The target is a DUF3237 domain-containing protein from sordariomyceta.

Target sequence: MSGFPKLVPAFTAQIPLRPGVQIGTARNGDLFMAAFVEGQGSLKSEPDYAVQFDGVFVHGSDYIRADADGRHARLDVSSLLKDSKSGAMLRYAYTGTLSLTGGAGLVLGDKPEAKTTDFGEVFSNITFESSDPALKPLNDKVYVGSGRFIVEQGKPVLVEYKISEVTH

Starting minibinder: SAREEFEYIKGRVQNYLRFNKHELIHVSPESVRRVQGSTSAEELYGVLSDIERTLRDAGAPPDQADRIQDYMDELADLIRRTQ

The predicted pose of the binder on its target:
């Protein structure tokens, strides 16, 4: 018996990204913004999760900052989804870290050898917010995500997160 | 649109230059600023041509200049399709 938290699978997110817009170095680290492709992507509850949602991105962006040493990037996402059946609106926001020294770095760096990555290089801490009665329980929970990039020729790069509720 | 395609290519160039900065030791901060300041496919093509030449003259790993050439090829195609 330990005091360590348990993780319960909650959602899978697939986030289609536009190429980044450079902002540059203003304070520390290089900053750019990757907009989400509106009307695409998904956030879907895992089948057994207590709160069911299945929606597409209305809007979103990731303000990504590369560390000066080139080994990590810091994620700062704000986005909005709409449930495809109910029309319920759900804010999906997170910060996170991404290792630049592996496959995710090849994807972000637009290397020609970039391909779909394994999980293990991208992690996030997530906040959900909604006033819809069915979604309100999400407001009071803690979520973490494990991510990878999906690369398919002729399609936007997707970041895929497996999102878990932090519980006991 | 042609503007959207230009911005798409420019964004990928900026990602390449930014996230591979530690390897691209022959690409100057001035060159990066010229890329950022480019407002047309023709202008960006010219900036990239200068960068490609610099990389080859310096004896940088060939994959660097080859990647710049890839972007130039995409820009050349865009220019031809919009004339």
């Amino acid at each position: 018996m330990s005091g360590f938290p348990k993780l319960v699978p909650a959602f899978t997110a697939q986030i289609p990204l536009r190429p980044g817009v450079q902002i540059g170095t203003a304070r520390n680290g290089d900053l750019f913004m990757a907009a989400f492709v509106e009307g695409q992507g998904s956030l879907k509850s895992e089948p057994d999760y207590a709160v069911q949602f299945d929606g597409v991105f209305v809007h979103g962006s990731d303000y990504i900052r590369a560390d000066a040493d080139g080994r990590h990037a810091r994620l700062d996402v704000s986005s909005l989804l709409k449930d495809s059946k109910s029309g319920a609106m759900l804010r999906y926001a997170y910060t996170g870290t991404l290792s630049l020294t592996g496959g995710a770095g090849l994807v972000l760096g637009d290397k020609p050898e970039a391909k779909t990555t394994d999980f293990g290089e991208v992690f996030s801490n997530i906040t959900f917010e909604s006033s819809d009665p069915a979604l309100k329980p999400l407001n009071d929970k803690v979520y973490v995500g494990s991510g990878r990039f999906i690369v398919e020729q002729g399609k936007p790069v997707l970041v895929e997160y497996k999102i878990s509720e932090v519980t006991h | 649109s042609a503007r959207e395609e230009f911005e798409y290519i420019k964004g990928r160039v900026q990602n390449y230059l930014r996230f591979n900065k530690h390897e691209l030791i022959h690409v100057s901060p001035e060159s990066v600023r010229r890329v950022q300041g480019s407002t047309s496919a023709e202008e960006l093509y010219g900036v990239l041509s200068d960068i490609e030449r610099t990389l080859r003259d310096a004896g940088a790993p060939p994959d660097q200049a080859d990647r710049i050439q890839d972007y130039m090829d995409e820009l050349a195609d865009l220019i031809r399709r919009t004339q």

Every structure and outcome here was computed from predictions of the binding interface, and none was measured.

The first mutant was F19L+N20D+Y71H. Phe19, on the binder's first helix, lay against target Phe32, Leu100, Leu108 and Gly109. Binder Asn20 hydrogen-bonded to target Gly109 and Lys111, and binder Tyr71, on the fourth helix, to target Asp110. Compared with the starting design, the mutant was predicted to lose a great deal of affinity. It could not be placed reliably on the target, perhaps because hydrophobic and polar anchors were disturbed together.

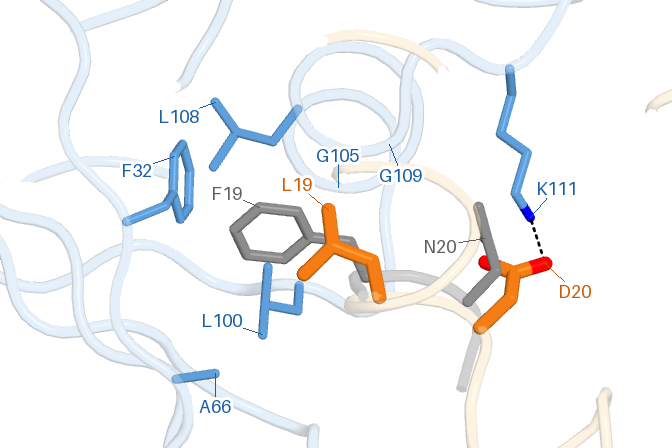
F19L and N20D near target Phe32, Leu108, Gly109 and Lys111, with old side chains gray, new ones orange and target residues blue. These views use one predicted model apiece and draw its polar contacts as dashes; the text goes by what most predictions agree on, which may be fewer bonds.

Y16Q+F19Q+K21E changed Phe19 along with Tyr16, which leaned on target Lys111, and Lys21, which grazed target Asp30. Predicted affinity turned out far lower. The binder shifted, with its Gln19 now against target Gln22 and its Gln16 bonded to the target's Gly109 backbone. A polar amide was probably a poor substitute for a ring among leucines.

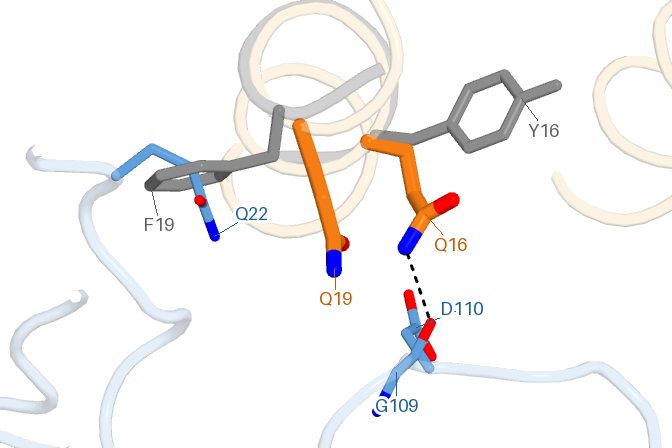
F19Q and Y16Q near target Gln22, Gly109 and Asp110, with the old binder laid onto the new pose.

In Y8A+Q14Y+R67I, the outgoing Tyr8 had rested on target Pro19, and Gln14 had brushed target Gln22. Arg67, on the fourth helix, had formed a salt bridge and a backbone hydrogen bond with target Asp110. This mutant was expected to bind much less avidly than the baseline. No trustworthy pose emerged. Isoleucine cannot pair with a carboxylate, though the other mutations may have contributed.

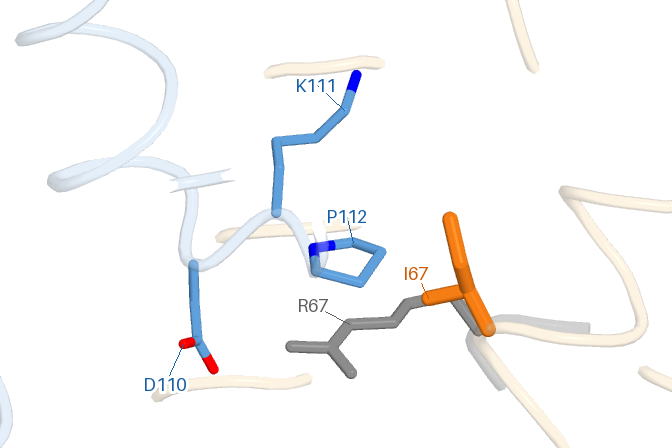
R67I beside target Asp110, Lys111 and Pro112.

R12K+N20S+Y71V replaced Arg12, which covered target Pro19 and salt-bridged target Asp110, together with the hydrogen-bonding Asn20 and Tyr71. Its computed affinity came out far behind the baseline's. The pose was again uncertain. Lysine keeps the charge without arginine's broad hydrogen-bonding head, and valine has no hydroxyl, so the grip on Asp110 may have suffered from both.

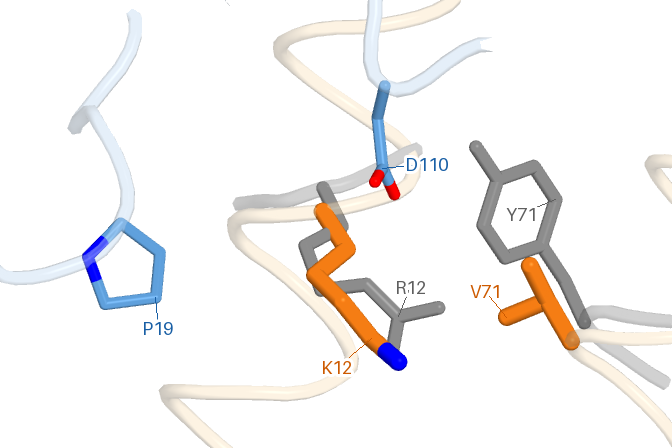
R12K and Y71V near target Pro19 and Asp110.

N15Y altered a first-helix asparagine that only skimmed target Gly20, Phe32, Leu108 and Gly109. The predicted verdict was stabilizing for binding, and this became the baseline. Tyr15 settled against target Pro19, Gly20 and Phe32 and hydrogen-bonded to the Gly20 backbone. The larger side chain apparently filled space that asparagine had used poorly in this design.

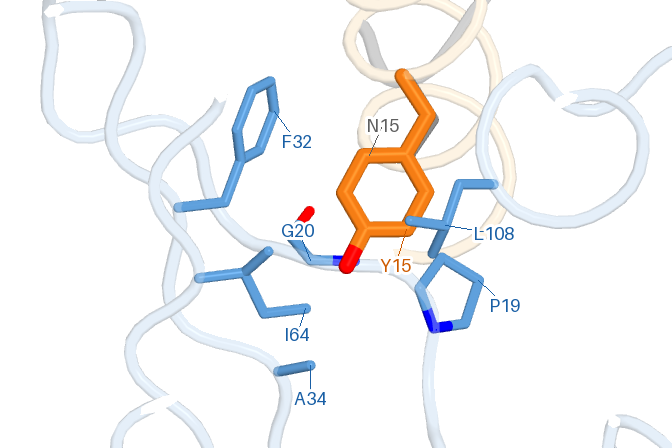
N15Y among target Pro19, Gly20, Phe32 and Leu108.

Y15N+Y16W+Y71H took that ring away again, enlarged the residue against target Lys111 and replaced the tyrosine bonded to target Asp110. It was predicted to reduce affinity sharply relative to the new baseline. Without a dependable pose, the loss could not be traced to any one contact or mutation.

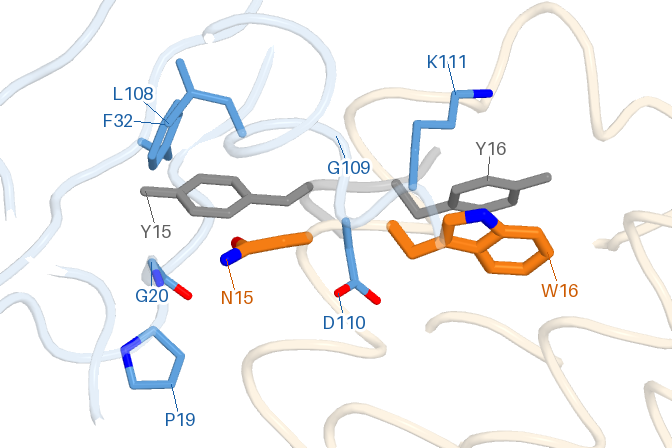
Y15N and Y16W near target Pro19, Phe32, Gly109 and Lys111.

Y15N+R18F+I25P also gave up Tyr15's contacts. Binder Arg18 had lain on target Phe32 and salt-bridged target Asp30, while Ile25, in a binder loop, had no lasting contact. Modelled affinity was higher, and all three mutations were carried forward. Phe18 spread across target Asp30, Leu31, Phe32 and Ala66, and the restored Asn15 now hydrogen-bonded to the target backbone at Gly20 and Leu108. Pro25 stayed clear of the target. Aromatic packing may have outweighed the lost salt bridge, but an indirect effect of the proline could not be excluded.

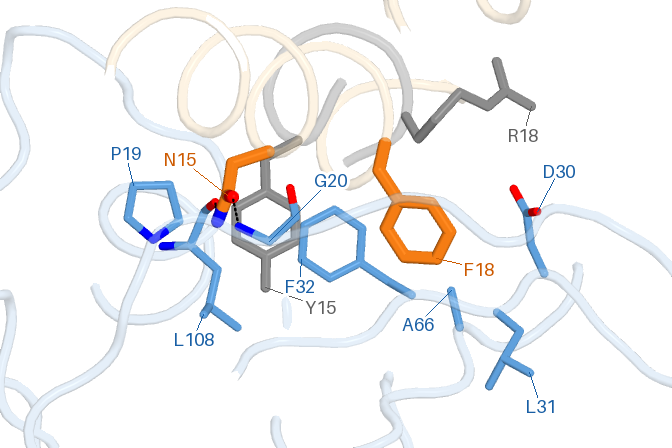
Y15N and R18F near target Gly20, Asp30, Leu31, Phe32 and Ala66.

Y16N+F18L+F19W exchanged the binder's neighboring rings, which faced target Lys111, the strand around Phe32 and the patch around Leu108, respectively. The mutant was expected to bind less avidly than the baseline. Trp19 reached further, to target Ala66 and Ala73, and Asn16 bonded to the target's Gly109 backbone. However, Leu18 lost target Leu31 and Ala66, and binder Asn15 lost its bond to Leu108. Extra bulk at position 19 seemingly did not offset the losses around it.

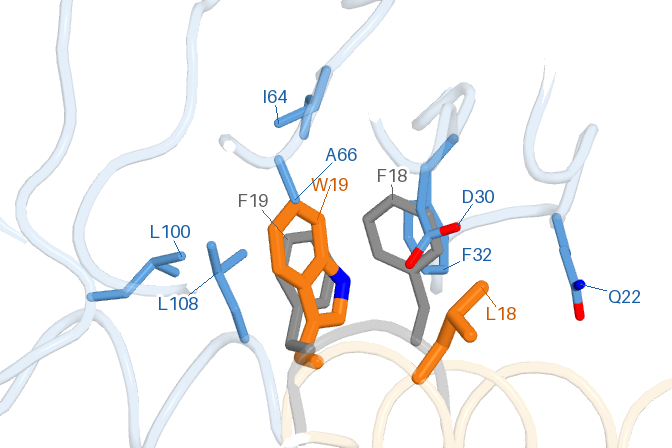
F19W and F18L near target Phe32, Ile64, Ala66, Leu100 and Leu108.

Q14F+N15V+H22T replaced first-helix residues that all hydrogen-bonded to target backbone: Gln14 at Gln22, Asn15 at Gly20 and Leu108, and His22 at Ala68. Its predicted affinity fell far short of the baseline's. Phe14 merely rested on target Gln22, Val15 touched target Gly109, and Thr22 made no sustained contact. Exposed backbone needs polar partners, which probably made nonpolar or short side chains a bad trade.

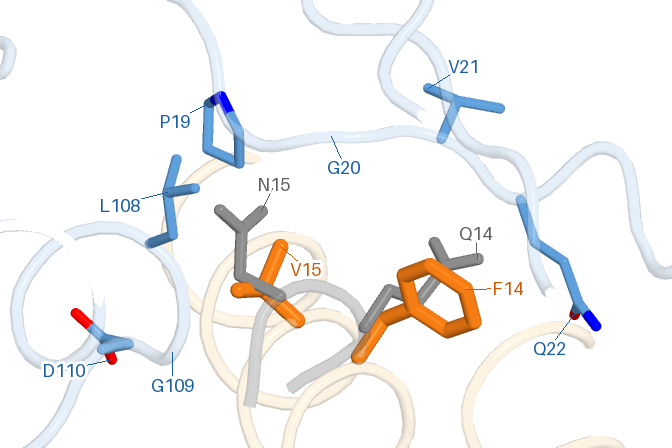
N15V and Q14F near target Gly20, Gln22, Leu108 and Gly109.

H22N+V32F+Q36K combined a change at His22 with changes on the binder's second helix, where Val32 touched target Gln22 and Gln36 bonded to its backbone. The computed effect was roughly neutral, and the baseline stayed. Binder Asn22 hydrogen-bonded to the target backbone at Ala68 and Asp69. Binder Phe32 bonded through its own backbone to target Gln22, against which Lys36 simply lay. The new hydrogen bonds may have balanced what was lost.

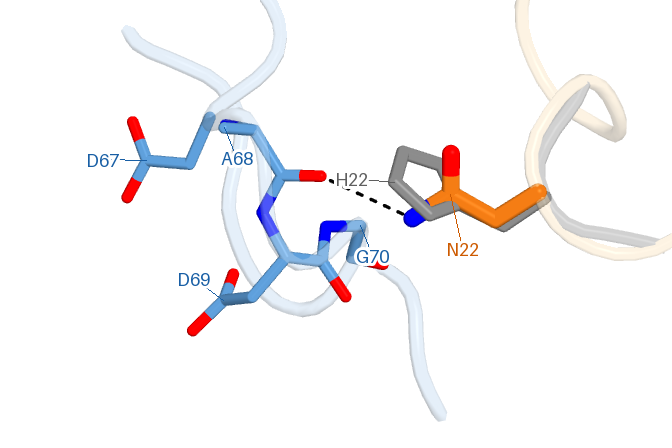
H22N beside target Asp67, Ala68, Asp69 and Gly70.

F19L alone changed the ring that now sat among target Phe32, Ile64, Leu100, Leu108 and Gly109. It was predicted to reduce affinity. Leu19 no longer reached Ile64 or Leu100, and binder Gln14 and Asn15 lost their backbone bonds to target Gln22 and Gly20. Hydrophobicity alone seemed insufficient here, with the ring's reach probably also helping to seat the helix.

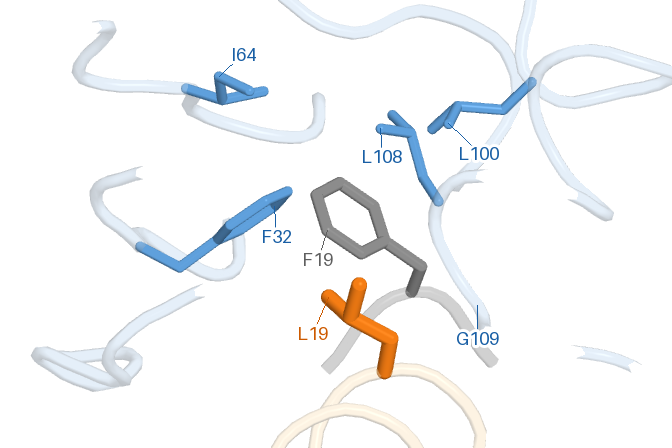
F19L among target Phe32, Ile64, Leu100, Leu108 and Gly109.

E23Q removed the charge from a first-helix glutamate that salt-bridged target Lys111. Predicted affinity was essentially unchanged, and the mutation was not kept. Gln23 hardly met the lysine, suggesting that the bridge contributed little, as is common for exposed ion pairs.

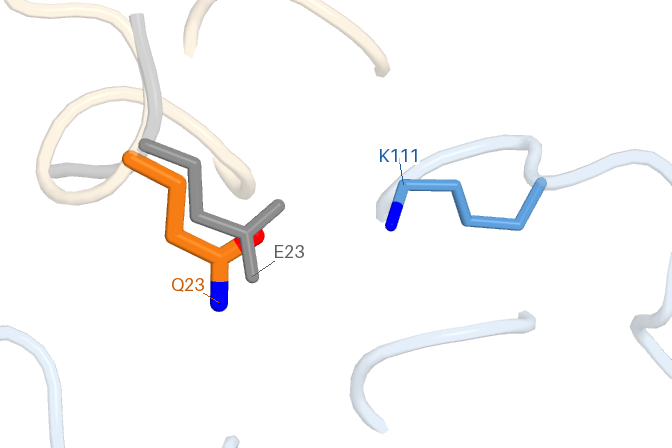
E23Q beside target Lys111.

E52Y changed a third-helix residue with no persistent target contact. The mutant was expected to bind about as well as the baseline, which was retained. Tyr52 made no lasting contact either, presumably because it lay too far from the interface.

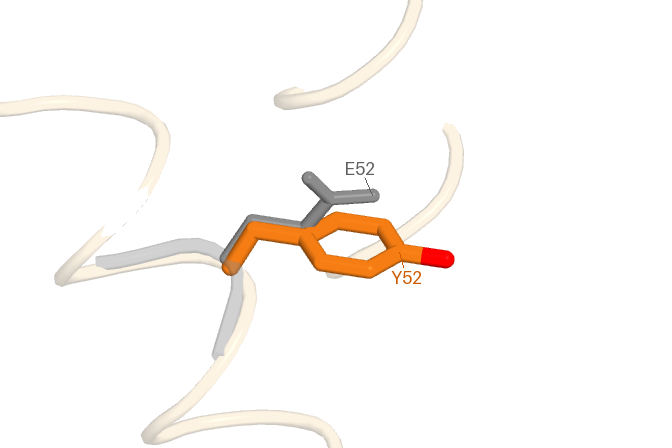
E52Y, with no target residue close enough to be drawn.

F19A+E23Y+Y71H replaced the ring in the target's hydrophobic patch, the partner of target Lys111 and the tyrosine bonded to target Asp110. Its modelled affinity came out far behind the baseline's. Ala19 touched only target Leu108, and Tyr23 just brushed target Gly70 and Thr101, although His71 kept the Asp110 bond. Binder Phe18 picked up target Ile64, Arg65 and Leu108. Given F19L, losing the ring at position 19 was the likeliest cause, though it was not isolated.

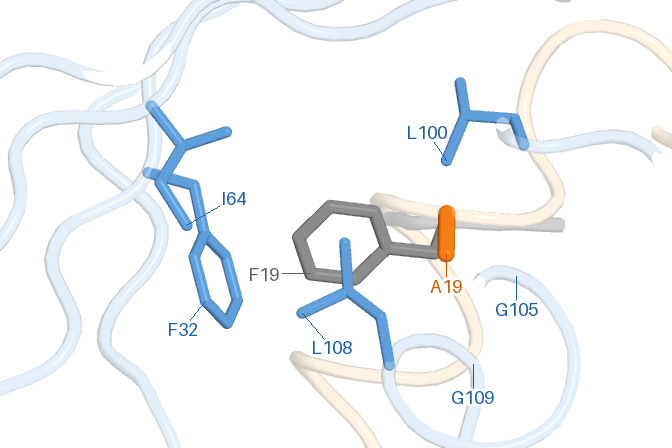
F19A among target Phe32, Ile64, Leu100 and Leu108.

F18Y+K21G+Q36F altered Phe18 on the target's Phe32 strand, Lys21, which by now salt-bridged target Asp30, and Gln36, bonded to the target's Gln22 backbone. The predicted effect was destabilizing for binding. Tyr18 gained backbone hydrogen bonds at target Ile64 and Ala66, and Phe36 lay on target Val21 and Gln22. But Gly21 lost the salt bridge, and binder Phe19 lost target Leu100 and Gly109. Those losses, perhaps with glycine loosening the helix, may have outweighed the gains.

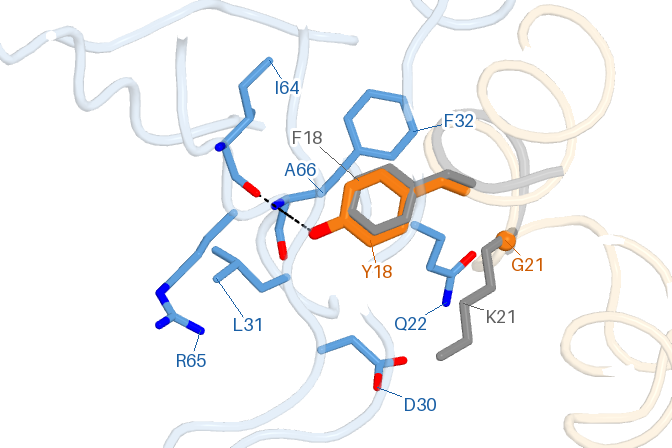
F18Y and K21G near target Asp30, Phe32, Ile64 and Ala66.

The best design was therefore the one produced by Y15N+R18F+I25P. Because position 15 had returned to asparagine, it differed from the start only by R18F+I25P. Its interface was modelled with confidence, and it was predicted to bind far better than the starting design.

Final sequence: SAREEFEYIKGRVQNYLFFNKHELPHVSPESVRRVQGSTSAEELYGVLSDIERTLRDAGAPPDQADRIQDYMDELADLIRRTQ

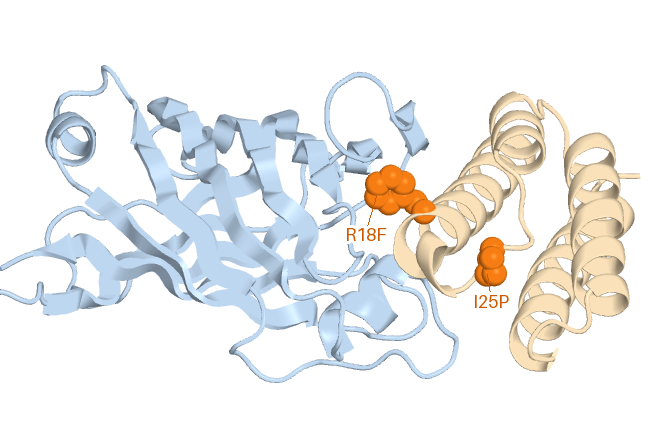
The whole final complex, with the target pale blue, the binder pale orange and side chains that differ from the start as orange spheres.

Overall, the predictions favored a first helix presenting adjacent phenylalanines, Phe18 over target Leu31, Phe32 and Ala66, and Phe19 in the patch formed by target Phe32, Ile64, Leu100 and Leu108. The evidence was firmest for Phe19, since even leucine alone lowered predicted affinity. Around these rings, they favored side chains able to hydrogen-bond to target backbone: Gln14, Asn15, Asn20 and histidine or asparagine at 22. Tyrosine at 15 also served, in the Arg18 background.

The favored design also surrounded target Asp110 with binder Arg12, Arg67 and Tyr71, set Tyr8 and Tyr16 against target Pro19 and Lys111, and paired Lys21 with target Asp30, though these residues were only ever changed in combination. Binder positions 23 and 52 tolerated their single mutations, and 32 and 36 looked adaptable. The predictions argued against shrinking Phe19, trading backbone hydrogen bonds on the first helix for nonpolar contacts, or disturbing the partners of Asp110 along with other anchors.